Q: The target is a CPXCG motif-containing cysteine-rich protein from Gammaproteobacteria: MEQIERDFYARDAEDQQAFLTQTWCNECMEADLGMKEPREYEVDGVIYIEGQCVKCSAPVFTEIADEDTDGDWDDEA

The starting antibody Fv, with heavy (HC) and light (LC) chains each numbered sequentially, is: VH: QVQLVQSGAEVKKPGASVKVSCKASGYTYSSAITNWMRQAPGQGLEWMGWIVQSDGNAKYADKFQGRVTFTLDTSISTAYMELSRLRSDDTAVYYCARFDSIGGLPFAYWGQGTLVTVSS VL: DVVMTQSPLSLPVTLGQPASISCRSSQSLQYSERTILLHWYLQKPGQSPQLLIYKASNRFSGVPDRFSGSGSGTDFTLKISRVEAEDVGVYYCMQSIQSPYTFGQGTKLEIK

A: All structures and binding effects discussed here are computed predictions, not measurements.

Q: Would HC Ile33→Tyr with LC Arg34→Tyr make a stronger or weaker binder?

A: Far stronger, by prediction, so this becomes the working design. In CDR-H1, HC Tyr33 keeps isoleucine's contact with target Pro59 and adds packing and a hydrogen bond at target Ser57, bonding to its backbone. In CDR-L1, LC Tyr34 still covers target Val46, Glu63 and Ala65, reaches target Tyr48, and bonds through its backbone to target Tyr48 and Glu63. Either mutation could contribute.

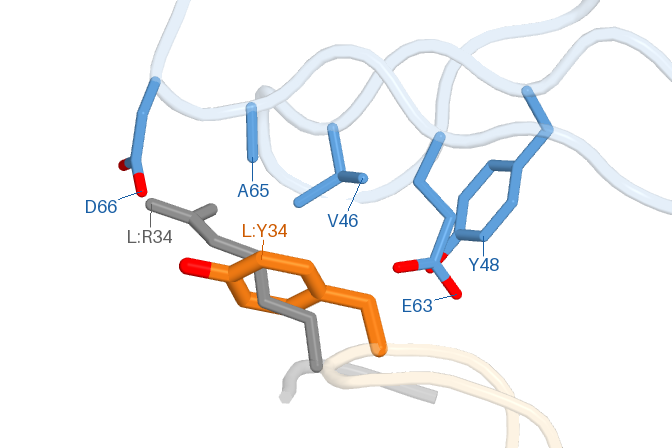
LC Arg34→Tyr, old side chain gray and new orange, with target Val46, Tyr48, Glu63 and Ala65 in blue. Here and below, any dashes link polar atoms that lie close in one sampled model; only those that persist from model to model count as bonds in the text.

Q: Is HC Phe99→Tyr predicted to bind more strongly?

A: Yes, it appears to, and it is carried forward. This CDR-H3 phenylalanine has no stable contact in the working design. Tyrosine rests on target Pro59 and hydrogen-bonds to target Glu50, so the added hydroxyl probably anchors the ring.

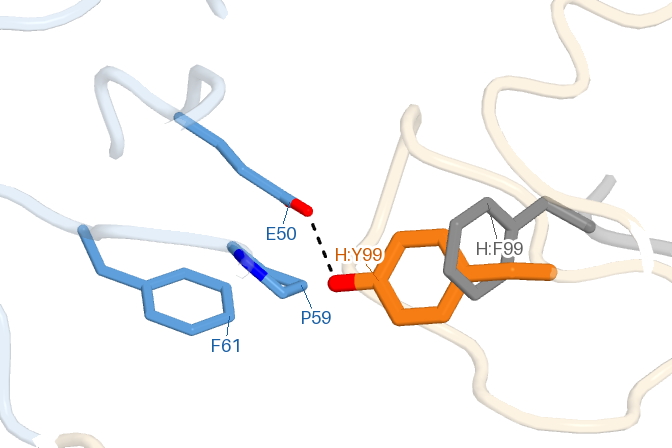
HC Phe99→Tyr with target Glu50, Pro59 and Phe61.

Q: Should I worry about binding with HC Tyr33→Ile, Tyr99→Phe and Ser101→Arg?

A: Yes, it is predicted to worsen greatly. Both reversions remove hydroxyls, losing the bonds to target Ser57 and Glu50. HC Arg101 bonds to target Glu37's backbone and lies against target Arg39, where serine hardly reaches, but this apparently cannot compensate.

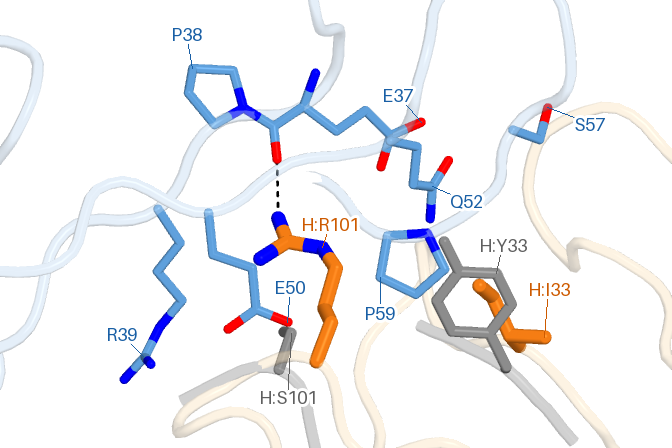
HC Ser101→Arg and Tyr33→Ile with target Glu37, Arg39, Ser57 and Pro59.

Q: How does HC Val52→Gly affect complex formation?

A: It is predicted to be disfavoured. This CDR-H2 valine only grazes target Gln52 and Ser57, and glycine only the former, so direct contacts explain little. Glycine may loosen the loop: neighbours gain hydrogen bonds, while those to target Glu50, Tyr41 and Met1 from HC Tyr99, LC Lys55 and LC Arg59 disappear.

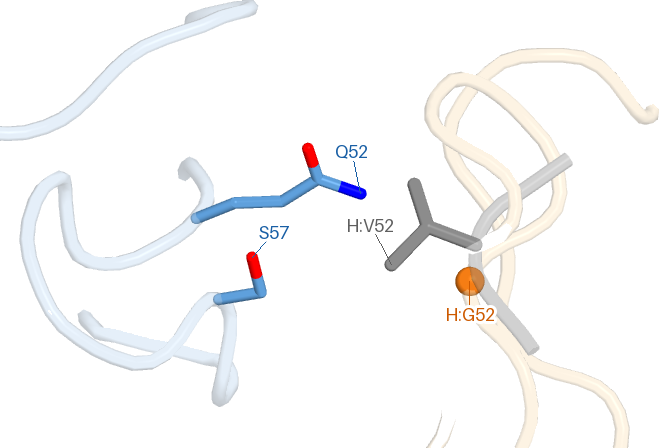
HC Val52→Gly with target Gln52 and Ser57.

Q: Would HC Tyr99→Pro be a stronger or weaker candidate?

A: Much weaker, the prediction suggests. Proline cannot supply tyrosine's bond to target Glu50 and may distort CDR-H3. The variant cannot be placed reliably on the target, so its contacts are unknown.

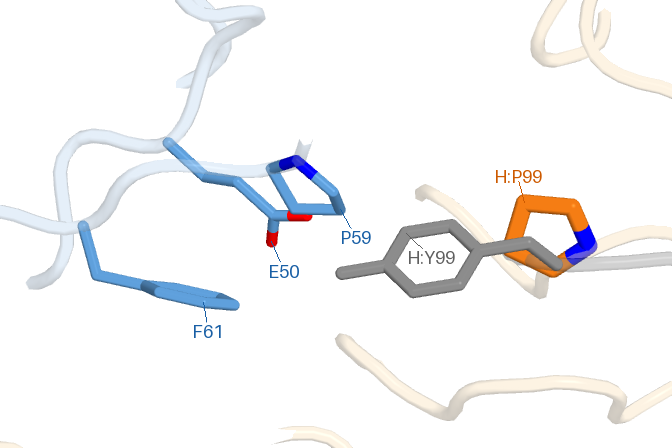
HC Tyr99→Pro laid onto the working design's pose, with target Glu50, Pro59 and Phe61.

Q: Do HC Tyr33→Ile, HC Tyr99→Phe and LC Tyr34→Ser strengthen predicted binding?

A: No, it appears far weaker. This round removes the hydroxyls that bond to target Ser57 and Glu50, plus the ring covering target Val46 and Glu63. No dependable arrangement emerges, and the blame cannot be divided.

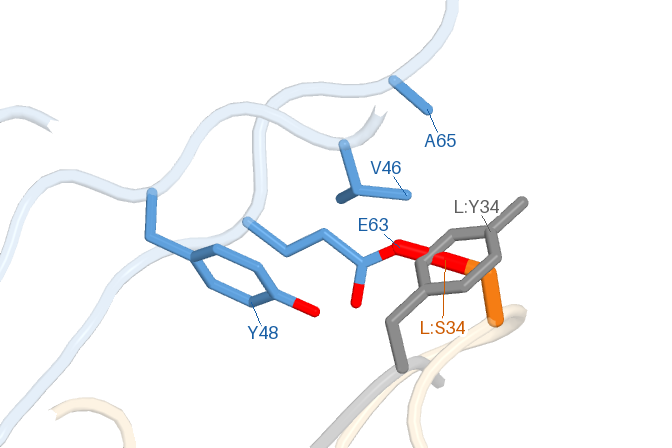
LC Tyr34→Ser with target Val46, Tyr48, Glu63 and Ala65.

Q: Is there cause for concern with HC Ala32→Leu, HC Tyr33→Arg and LC Thr35→Asn?

A: Yes, binding is predicted to fall sharply. HC Leu32 gains packing on target Gln52, and HC Arg33 retains tyrosine's contacts with target Ser57 and Pro59. LC Asn35 adds contact with target Tyr48 but loses threonine's side-chain bond to target Glu63. That loss, or replacing a rigid ring with a flexible charged chain, may matter, though the contacts hardly explain so large a drop.

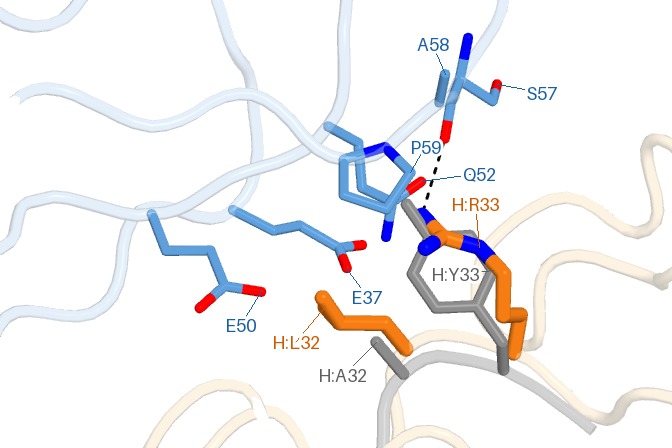
HC Tyr33→Arg and Ala32→Leu with target Gln52, Ser57 and Pro59.

Q: What does LC Glu33→Lys do to complex formation?

A: It is predicted to leave it about the same, and is not kept. Both side chains merely brush target Glu63, probably too lightly for charge reversal to matter.

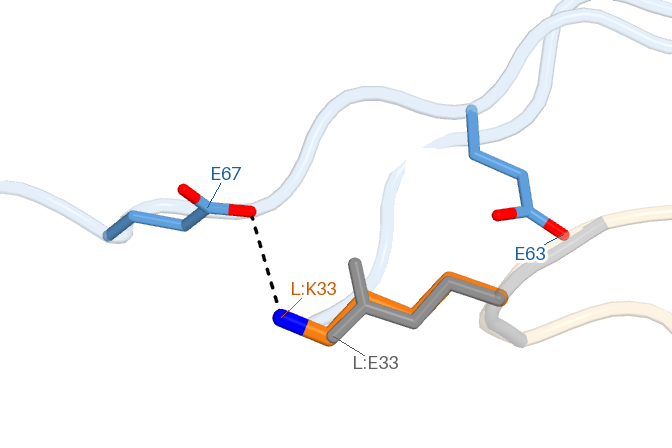
LC Glu33→Lys with target Glu63 and Glu67.

Q: Would HC Tyr99→Ile, HC Ile102→Met and LC Tyr31→Arg give a stronger or weaker candidate?

A: Far weaker, as modelled, and differently docked. HC Ile99 lacks the bond to target Glu50, and HC Met102 loses isoleucine's packing on target Gln3, Glu5, Arg39 and Tyr41. LC Tyr31 fits against target Trp24, Asn26 and Phe61; arginine instead pairs with target Glu30, near the like charge of target Lys55. Together, the replaced residues probably help set the orientation.

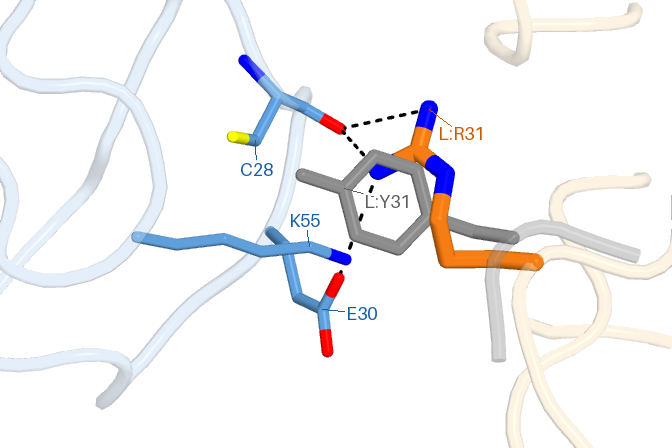
LC Tyr31→Arg, with the old binder laid onto the new pose, and target Cys28, Glu30 and Lys55.

Q: Is HC Tyr33→Phe predicted to bind more strongly?

A: No, it appears to bind more weakly. Phenylalanine lies against target Ser57, Ala58 and Pro59 but cannot hydrogen-bond to the serine's backbone. This single mutation suggests that the hydroxyl matters beyond the ring's packing.

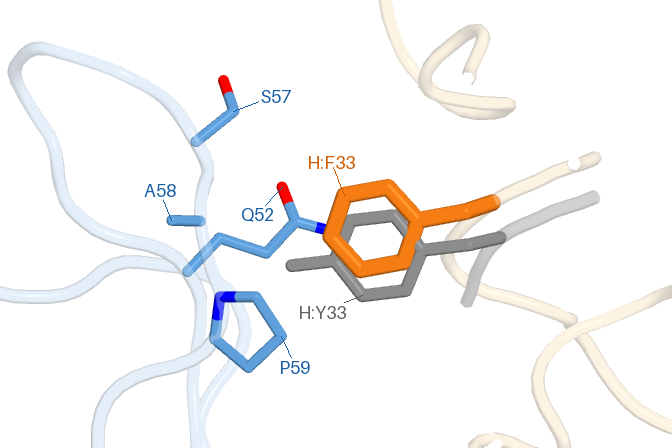
HC Tyr33→Phe with target Ser57, Ala58 and Pro59.

Q: Should HC Ser54→Asp, Tyr99→Arg and Leu105→Val worry me?

A: Yes, predicted binding is much worse, and the binder shifts. HC Arg99 turns the hydrogen bond with target Glu50 into a salt bridge but approaches positive target Arg39. HC Asp54, replacing a scarcely engaged serine, bonds to target Gln52 but nears negative target Glu37. HC residue 105 stays marginal. Repulsion may outweigh the new bonds on this mixed-charge surface.

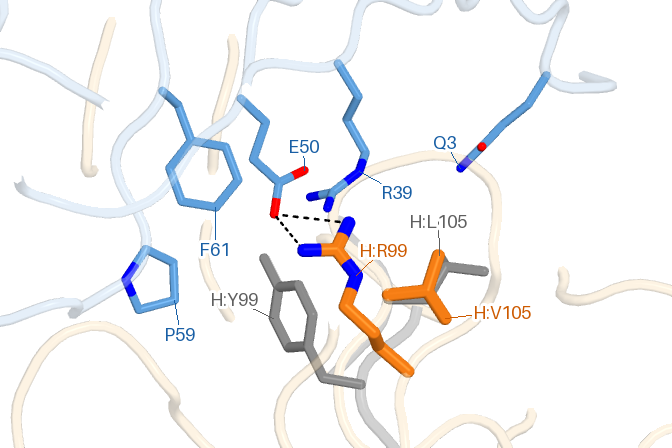
HC Tyr99→Arg and Leu105→Val with target Gln3, Arg39 and Glu50.

Q: How do HC Ser30→Arg, LC Glu33→Tyr and LC Asn58→Leu affect complex formation?

A: It is predicted to be favoured, and all three join the working design. HC Arg30 trades serine's hydrogen bond to target Arg39 for packing there and a salt bridge to target Glu5. In CDR-L2, LC Leu58 settles against hydrophobic target Met1 and Val43, which asparagine only skims. LC residue 33 still hardly meets target Glu63. The salt bridge and nonpolar packing are plausible causes, but neither is isolated.

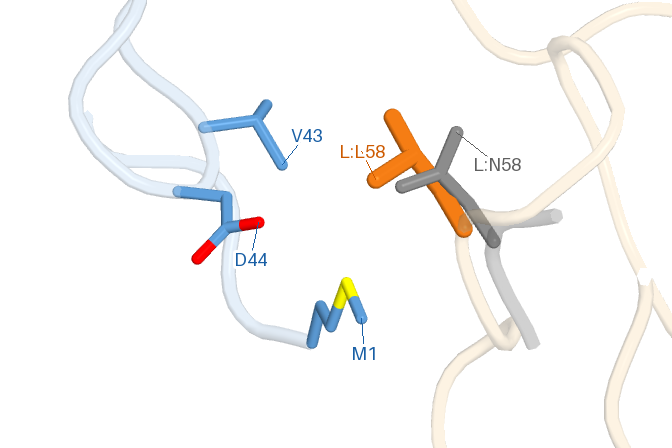
LC Asn58→Leu with target Met1, Val43 and Asp44.

Q: Would HC Tyr33→Ile with LC Tyr34→Asp be stronger or weaker?

A: Much weaker, by prediction. HC Ile33 still touches target Pro59 but loses the bond to target Ser57. LC Asp34 gives up packing on target Tyr48 and Ala65 and the backbone bond to target Glu63. A short acid probably suits this partly hydrophobic, partly acidic patch poorly.

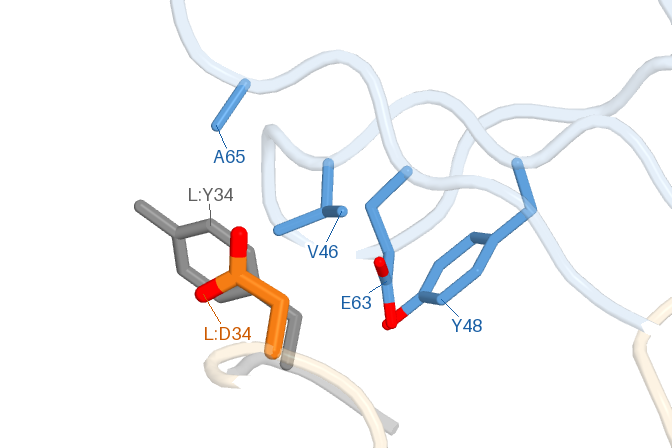
LC Tyr34→Asp with target Val46, Tyr48, Glu63 and Ala65.

Q: Is HC Tyr33→Ala expected to bind more strongly?

A: No, it appears far weaker. Alanine loses both the bond to target Ser57 and the packing on target Pro59. Given phenylalanine's milder loss earlier, ring and hydroxyl both seem to contribute.

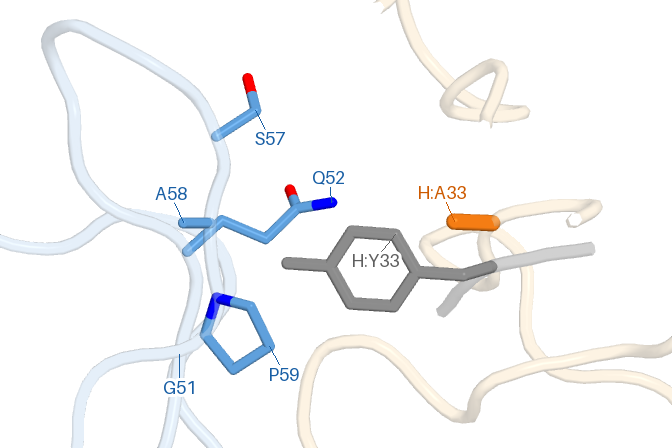
HC Tyr33→Ala with target Ser57, Ala58 and Pro59.

Q: Should I be concerned about HC Trp50→Ser?

A: Yes, binding is predicted to worsen. This CDR-H2 tryptophan covers target Ser57 and Ala58, whereas serine makes no lasting contact, presumably being too short to reach.

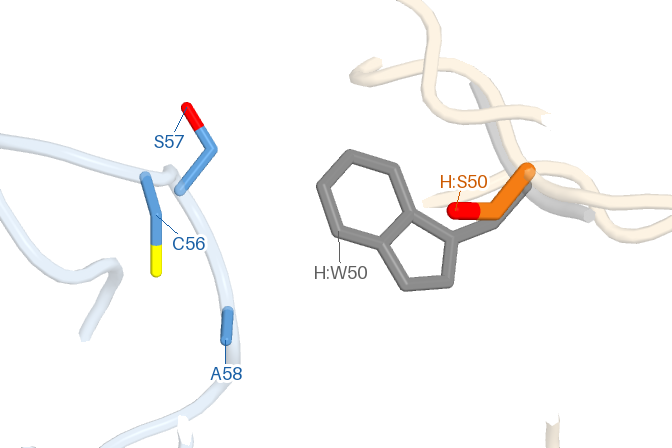
HC Trp50→Ser with target Cys56, Ser57 and Ala58.

Q: Which design is best overall?

A: The one carrying HC Ser30→Arg, Ile33→Tyr and Phe99→Tyr with LC Glu33→Tyr, Arg34→Tyr and Asn58→Leu. It has a confidently modelled interface and is predicted to bind far better than the start. Its sequence is: VH: QVQLVQSGAEVKKPGASVKVSCKASGYTYRSAYTNWMRQAPGQGLEWMGWIVQSDGNAKYADKFQGRVTFTLDTSISTAYMELSRLRSDDTAVYYCARYDSIGGLPFAYWGQGTLVTVSS VL: DVVMTQSPLSLPVTLGQPASISCRSSQSLQYSYYTILLHWYLQKPGQSPQLLIYKASLRFSGVPDRFSGSGSGTDFTLKISRVEAEDVGVYYCMQSIQSPYTFGQGTKLEIK

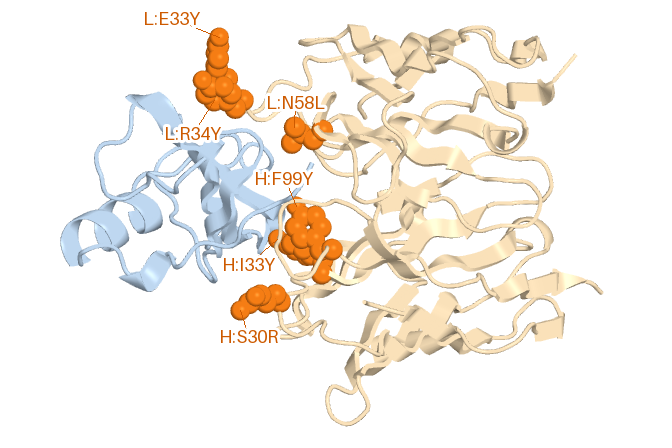
The final complex, target pale blue and binder pale orange, with side chains that differ from the start as orange spheres.

Q: What does this target want from a binder?

A: The predictions favour aromatic side chains that both pack and hydrogen-bond. The clearest cases are HC Tyr33, at target Ser57 and Pro59, and HC Tyr99, at target Glu50. They also favour the broad ring of HC Trp50 over target Ser57 and Ala58.

Grouped mutations give less direct support to LC Tyr31 against target Trp24 and Phe61, LC Tyr34 over target Val46 and Tyr48, and LC Thr35 bonding to target Glu63. The same holds for hydrophobic LC Leu58 at target Met1 and Val43, and positive HC Arg30 at target Glu5. LC position 33 seems tolerant.

The predictions argue against shrinking the key rings, removing the hydroxyls at HC positions 33 and 99, glycine at HC 52 and proline at HC 99. More tentatively, they discourage placing a charge beside a like charge on the target, even when it gains a bond.